# Designing a minibinder against a putative Se/S carrier protein-like domain

The target is a bacterial putative Se/S carrier protein-like domain-containing protein.

Target sequence: MTKTIDEGIVVFYNTHDAIKADNICDTEKIDAGLVPVHPSISLGCGFMLKISWNNFSSLIELLEKENVRYKALYYSRKTGIKREVELLYEDNDIPEINK

Starting binder sequence: NFQFSKEEMELALKMPPRQLHILLAVNMFRAERQGDKKNARQILKVIEDYVYLHPDLGGQEKNFEDLKERAKKVINQ

Co-folded model of the target and the binder:
Amino acid sequence: MTKTIDEGIVVFYNTHDAIKADNICDTEKIDAGLVPVHPSISLGCGFMLKISWNNFSSLIELLEKENVRYKALYYSRKTGIKREVELLYEDNDIPEINK
Amino acid sequence: NFQFSKEEMELALKMPPRQLHILLAVNMFRAERQGDKKNARQILKVIEDYVYLHPDLGGQEKNFEDLKERAKKVINQ
């Protein structure tokens, strides 16, 4: 029997933002947690927030409400040993270009 | 309950020791607040496997030992 696992992934700009997001999830009792960055994801800091797909929308609303920036959002589907990762959103952060 | 997948466990074992300590400390804080024995057992296993695989812990020896003791306390509650 092959099980399919659908997850949302949030990638952050830095460790501070990742830890803040994890604390929000803990406080709001959202079943999510920080995990090592997947090799196919090259953006952000060395941690990413993993959450079940069913809770993904609610998590993103909370992060925005609490002003937690995120670098990218991914969808991940694992079927047995196969994993498919799809970029859903990538923030276009252009640092201080005033001219 | 939160838990690392098998793939995430394998990735954790390849992390620099300072980064791994931070990741596990965040998860340990949550496990302590929630009384989450399953997560605490997982943290303990990651540390044991990591130490077995890495003869040099980059100065994190005391930090990893502290996390092991914290995990054991949760497990034994």

All structures and binding outcomes here are computed predictions, not laboratory measurements.

## 1. F2E+L23Y

Q: Say we engineer F2E+L23Y into the starting binder. Is the prediction a gain, a loss, or no real change in binding?

A: A large predicted loss. Originally, binder loop residue F2 rests against target A32, G33, V35 and K50, while L23 in the binder's second helix covers target L34, V35, P36 and F47. The mutant cannot be placed reliably on the target. A charge and a bulky polar ring may suit this mostly nonpolar surface poorly, but their effects cannot be separated. The starting design remains the parent sequence, the best so far and the basis for the next mutant.

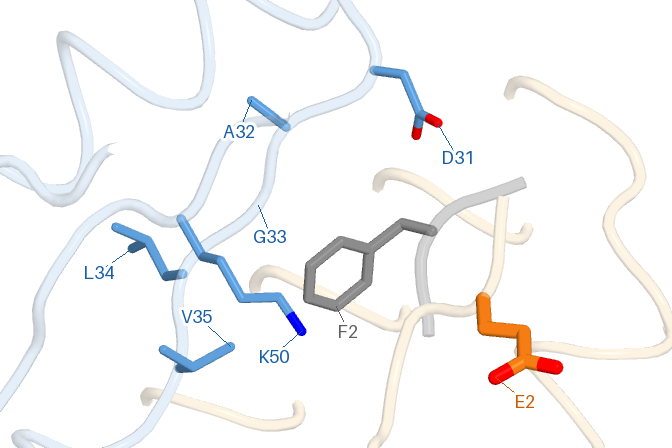
F2E is shown with the mutant laid onto the earlier design's pose, the old side chain in gray, the new one in orange, and target D31 to V35 and K50 in blue. Each close-up shows one of several predicted models, with close polar atoms joined by dashes; the text follows the consensus of the predictions, so the two can differ.

## 2. E8D

Q: How is E8D expected to affect this binder compared with the parent sequence?

A: It probably outperforms the parent sequence by a wide margin. In the binder's first helix, E8 lies against target V35, P36 and K50 and forms a salt bridge with that lysine. The shorter D8 keeps the bridge and the V35 contact.

Elsewhere, binder Q19 now meets target F47, and binder I22 reaches target T15 and I19, although binder R30 and Q34 lose their hydrogen bonds to the target. The shorter acid may let the second helix settle more snugly. E8D is carried forward.

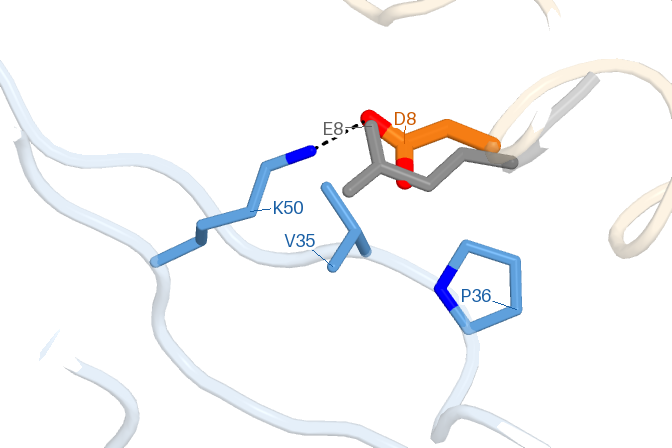
E8D is shown beside target V35, P36 and K50.

## 3. F29R

Q: Is F29R a predicted upgrade?

A: Yes, it is computed to be an upgrade. F29, in the binder's second helix, only grazes target D26, and R29 only grazes target N23, so these contacts do not explain the gain. Arginine may simply be a better neighbor for an acidic stretch of the target than a nonpolar ring is. F29R joins E8D in the parent sequence.

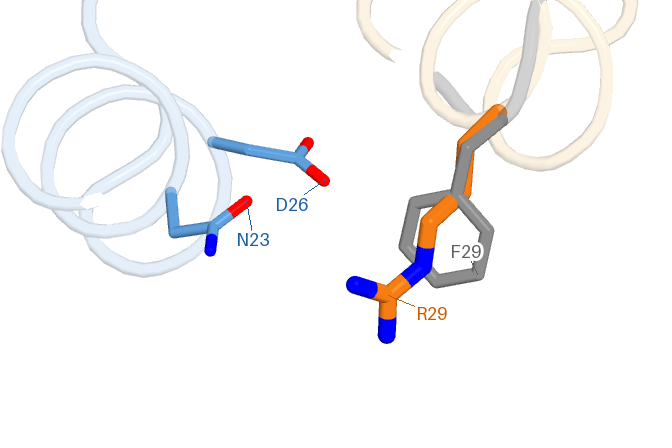
F29R is shown with target N23 and D26.

## 4. D8N

Q: Suppose we build D8N into the binder. Does predicted binding rise, fall or hold steady?

A: It falls sharply in the prediction. Asparagine is about the size of aspartate but neutral, so binder N8 touches target V35 and P36 without the salt bridge to target K50. Binder F2 also loses contact with that lysine. New bridges from binder E7 to target K78 and from binder R30 to target D26 do not compensate, which suggests that the charge at position 8 is especially valuable. D8 stays.

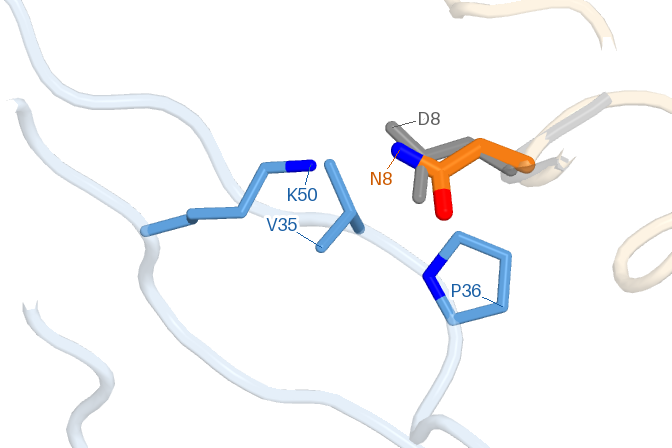
D8N is shown near target V35, P36 and K50.

## 5. I22V

Q: Evaluate I22V against the parent sequence. What is the expected effect?

A: It probably matches the parent sequence. I22, in the binder's second helix, contacts target T15, I19 and F47. Valine, one carbon smaller, gives up T15 but still reaches the two hydrophobic residues, which seem to be the more important partners. The parent sequence keeps I22.

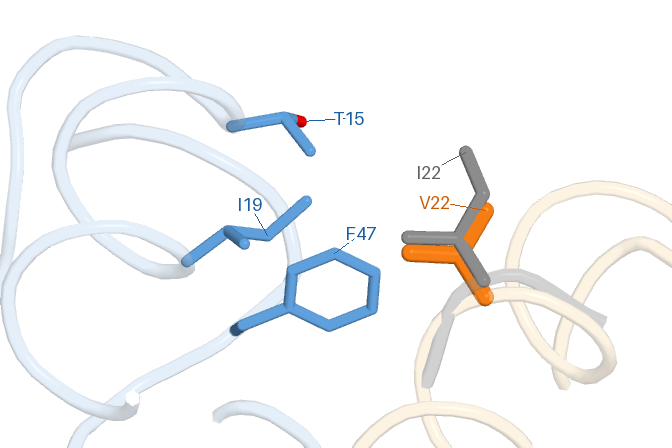
I22V is shown with target T15, I19 and F47.

## 6. F2Q+N27F

Q: Is F2Q+N27F an upgrade in the model?

A: No, it is a large predicted downgrade. Binder F2 has a backbone hydrogen bond to target D31 and lies across A32, G33, V35 and K50, whereas Q2 merely brushes D31. In the second helix, binder N27 hydrogen-bonds to the backbone of target L34, which the F27 ring cannot do and hardly reaches.

Binder Q3 picks up contacts with target D31 to G33, but binder L23 loses target V35 and binder V26 loses target D22. Either mutation could be responsible for the decline, and neither is kept.

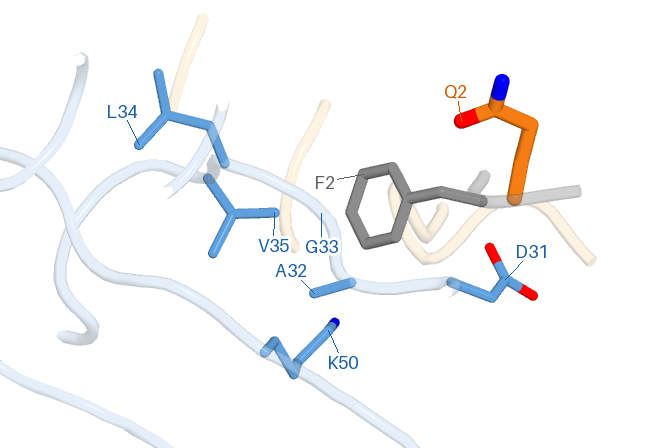
F2Q is shown alongside target D31 to V35 and K50.

## 7. D8I+L11M

Q: Say we introduce D8I+L11M. Should we expect a gain, a loss, or no real change in binding?

A: The model predicts a large loss. In the binder's first helix, D8 touches target V35 and pairs with K50, while L11 sits against target P36 and P39. No dependable pose emerges for the mutant, so its contacts are unknown. Isoleucine cannot form a salt bridge, but the more flexible methionine may contribute too. Both mutations are dropped.

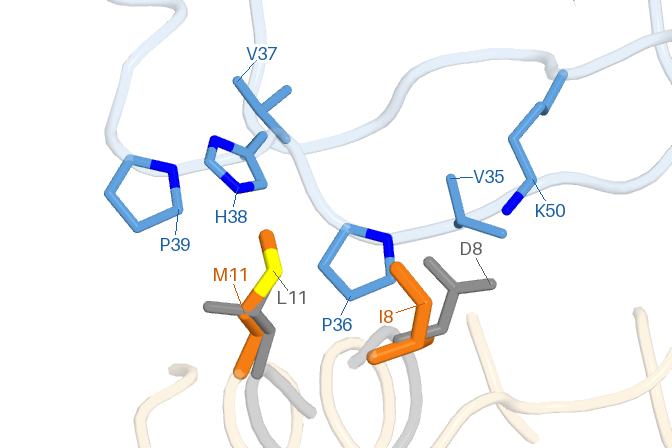
D8I+L11M is shown with target V35 to P39 and K50.

## 8. D8E

Q: How does D8E compare with the parent sequence in the predictions?

A: It probably underperforms the parent sequence. Restoring the binder's original glutamate keeps the salt bridge to target K50 and adds packing against P36 and K50. Binder Q3 regains a backbone hydrogen bond to target K50 and binder L11 touches target H38 again, but binder V26 loses target I19. As in mutant 2, the longer acid appears to seat the second helix less well, despite making more contacts itself. D8 is retained.

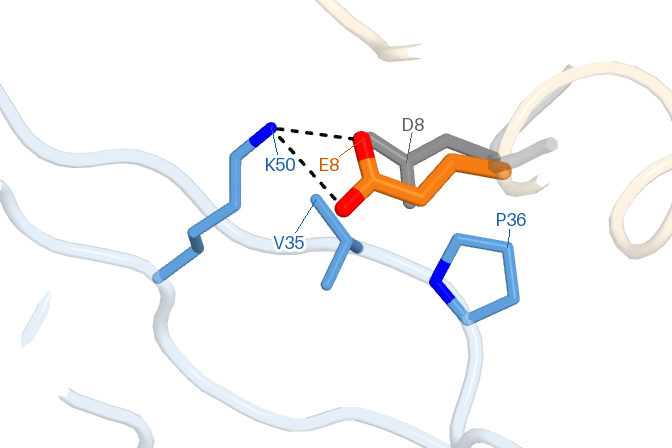
D8E is shown next to target V35, P36 and K50.

## 9. D8L

Q: Is D8L expected to be an upgrade?

A: No, it is modelled as a severe downgrade. Leucine might in principle suit target V35, but it offers target K50 no counterpart to the charge of binder D8. The mutant has no trustworthy placement on the target, so blaming the missing salt bridge is an inference. The parent sequence is unchanged.

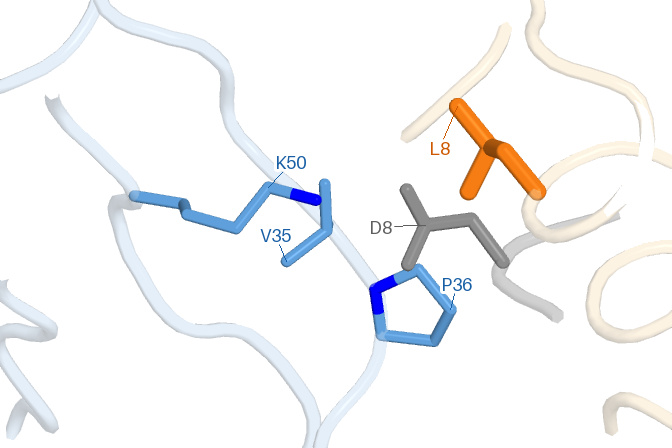
D8L is shown with target V35, P36 and K50.

## 10. F2L

Q: Say we put F2L into the binder. Is the computed result a gain, a loss, or no real change?

A: A loss in predicted binding. Binder L2 keeps the backbone hydrogen bond to target D31 and lies against D31, A32 and K50, but no longer covers G33 or V35. An added backbone hydrogen bond from binder N1 to target D31 does not make up the difference. The flat phenyl ring probably spans this patch better than a branched side chain can. F2 stays.

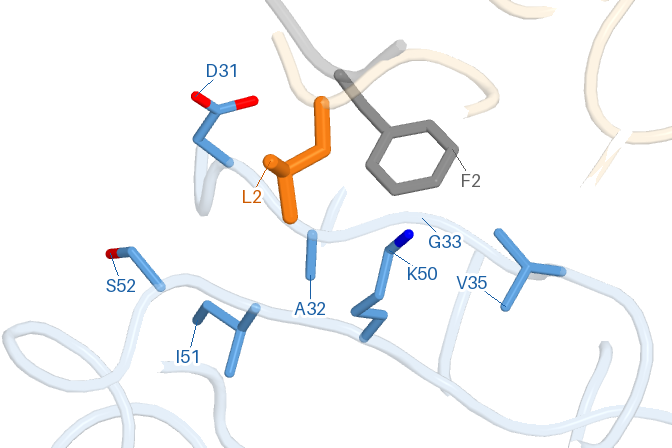
F2L is shown among target residues including D31, A32, G33, V35 and K50.

## 11. F2Y+F4Y

Q: Weigh F2Y+F4Y against the parent sequence. How is it predicted to fare?

A: It probably falls far short. Both loop rings keep their packing, binder Y2 against target A32, G33, V35 and K50, and binder Y4 against V35. Y2 even adds a hydrogen bond to target K50, and binder R30 gains one to the backbone of target A32. The contacts therefore do not explain the result. Partly burying a hydroxyl could be costly, but neither tyrosine is tested alone. Both phenylalanines remain.

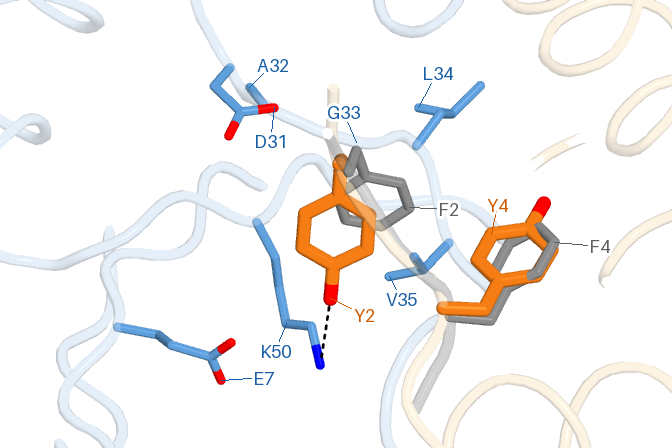
F2Y+F4Y is shown with target E7, D31 to V35 and K50.

## 12. R30Q

Q: Does the model make R30Q an upgrade?

A: No, it predicts a large downgrade. R30, in the binder's second helix, forms a salt bridge with target D22. Q30 still hydrogen-bonds to D22 and touches target D26, but brings no charge to these two acids. A neutral hydrogen bond seems a poor substitute for an ion pair on this target helix. R30 is kept.

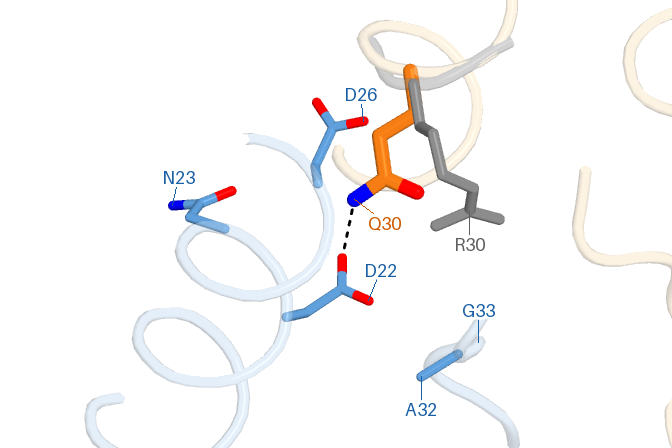
R30Q is shown near target D22, N23, D26, A32 and G33.

## 13. M15R

Q: Suppose we engineer M15R into the binder. Does computed binding improve, worsen or stay level?

A: It is predicted to worsen greatly. M15, in the loop between the binder's helices, nestles against target P36 and F47. R15 keeps only P36. The likely costs are the lost contact with the aromatic ring and a charge placed beside a hydrophobic patch. The parent sequence retains M15.

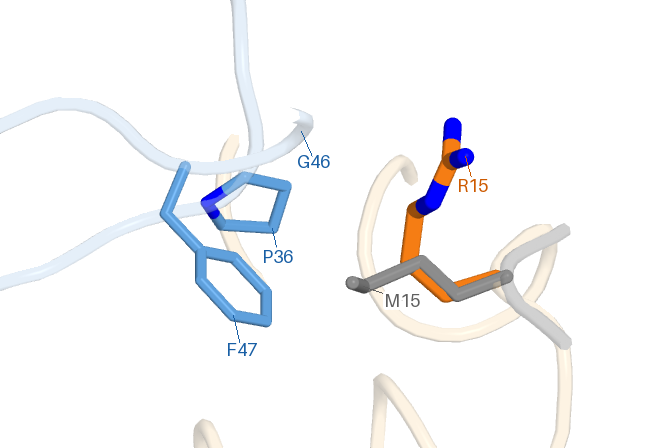
M15R is shown beside target P36, G46 and F47.

## 14. N1G

Q: How should N1G affect this binder relative to the parent sequence?

A: It is predicted to perform about equally. The binder's first residue makes only glancing contact with target D31, whether it is asparagine or glycine. Its side chain apparently contributes little, and N1G is not adopted.

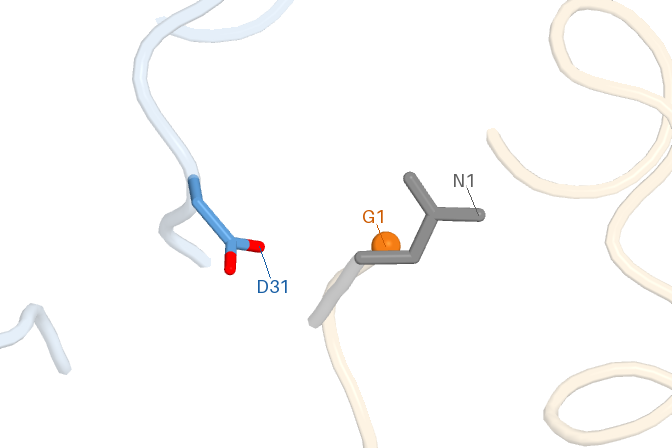
N1G is shown with target D31.

## 15. D8S

Q: Is D8S a computed upgrade?

A: No, the prediction is a steep downgrade. Binder S8 still touches target V35 but lacks the salt bridge to target K50. Together with D8N and D8L, this suggests that the position needs a negative charge, and that being small or polar is not enough. D8 stays in place.

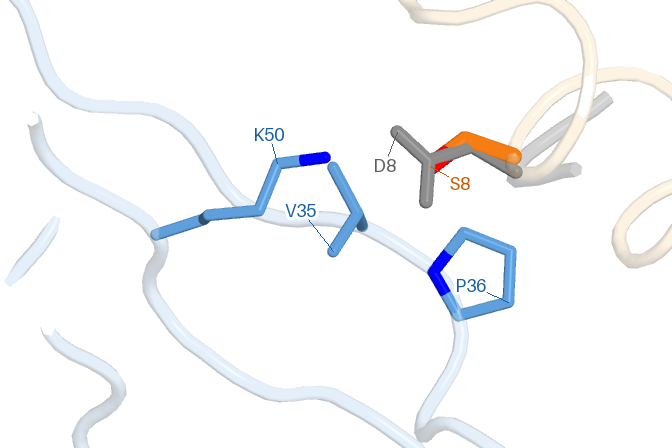
D8S is shown alongside target V35, P36 and K50.

## 16. S5D+Q34R

Q: Say we add S5D+Q34R. Is the forecast a gain, a loss, or no real change in binding?

A: A predicted gain. Binder loop residue S5 scarcely reaches target K50, whereas D5 forms salt bridges with target K50 and R83, despite lying near the like-charged target E7. In the binder's second helix, R34 turns a faint contact with target D26 into a salt bridge. Both mutations plausibly improve charge matching, but neither can be credited alone. Both enter the parent sequence.

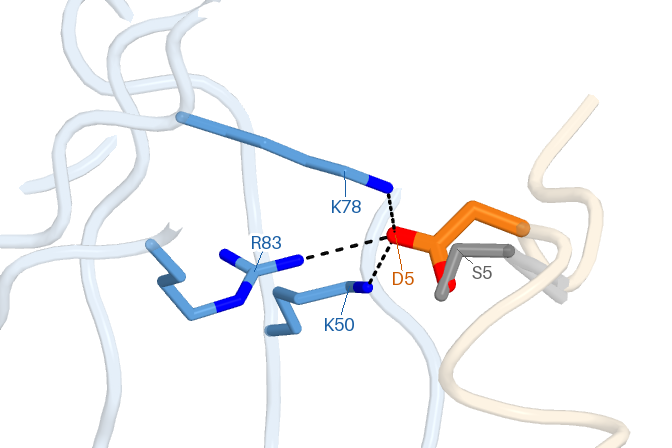
S5D is shown with target K50, K78 and R83.

## 17. F2Q

Q: Evaluate F2Q on its own. How is it expected to compare with the parent sequence?

A: It probably does worse. Binder F2 covers target A32, G33, V35 and K50 and makes a backbone hydrogen bond to D31, while Q2 holds no lasting contact. Salt bridges appear from binder E7 to target K78 and from binder R30 to target D26, and binder D5 is no longer close to target E7. These changes apparently cannot replace the ring's packing, and F2 is retained.

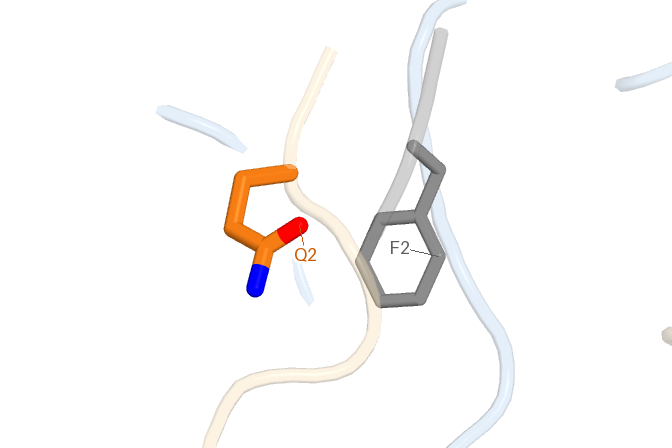
F2Q is shown with the old binder laid onto the new pose and no target residue near enough to draw.

## 18. N1E

Q: Is N1E predicted to be an upgrade?

A: No, the model makes it more of a sidegrade. Binder N1 only skims target D31. E1 makes a backbone hydrogen bond to that residue but also brings a negative charge close to it. The effects may cancel, or this terminal position may matter little, as N1G suggests. N1 stays.

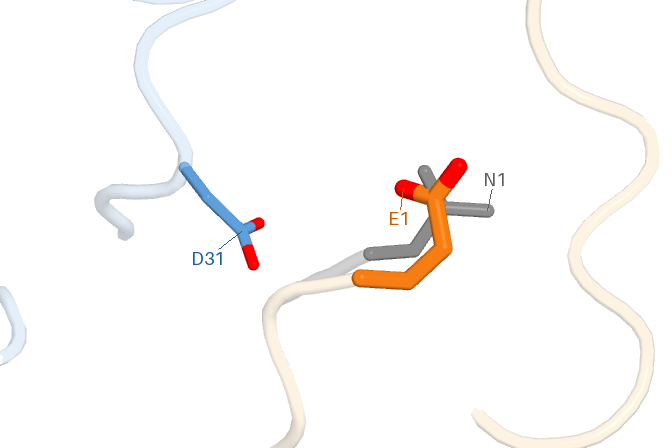
N1E is shown beside target D31.

## The best design and what the target wants

The best design overall is mutant 16, which carries S5D+E8D+F29R+Q34R. It is predicted to bind far better than the starting design, and its interface is modelled with confidence.

Final binder sequence: NFQFDKEDMELALKMPPRQLHILLAVNMRRAERRGDKKNARQILKVIEDYVYLHPDLGGQEKNFEDLKERAKKVINQ

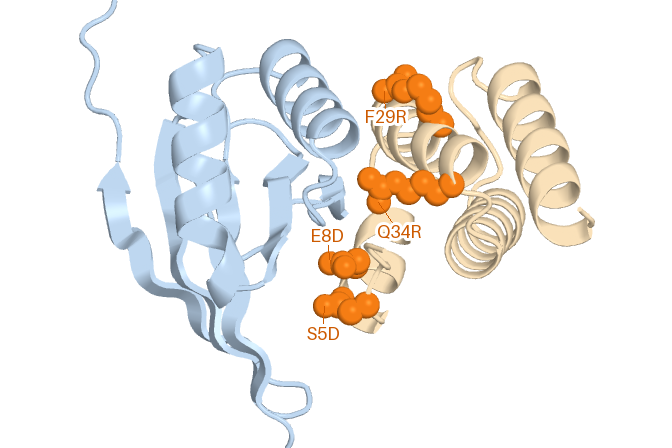
The whole final complex is shown with the target in pale blue, the binder in pale orange and the side chains that differ from the start as orange spheres.

The predictions favor a nonpolar center. Binder F2 covers target A32, G33, V35 and K50, and does better there than leucine or glutamine. Binder F4, L11, M15 and L23 share the surface formed by target L34, V35, P36, P39 and F47, beside a hydrogen bond from binder N27 to the L34 backbone. At binder position 22, either isoleucine or valine serves against target I19 and F47.

Around that center, the predictions favor complementary charges. Binder position 8 needs an acid facing target K50, preferably the shorter aspartate, and position 30 does much better with arginine than glutamine facing target D22. Binder D5 and R34, favored as a pair, extend this pattern to target R83 and D26. Arginine is also preferred at binder position 29, where it hydrogen-bonds to target N23 in the final model, while position 1 tolerates both replacements tried.

The predictions argue against neutralizing binder positions 8 or 30, removing the ring at position 2, or placing arginine at position 15. They also disfavor F2E+L23Y, F2Q+N27F and F2Y+F4Y as combinations, the tyrosine pair showing that extra hydrogen bonds alone do not guarantee better predicted binding.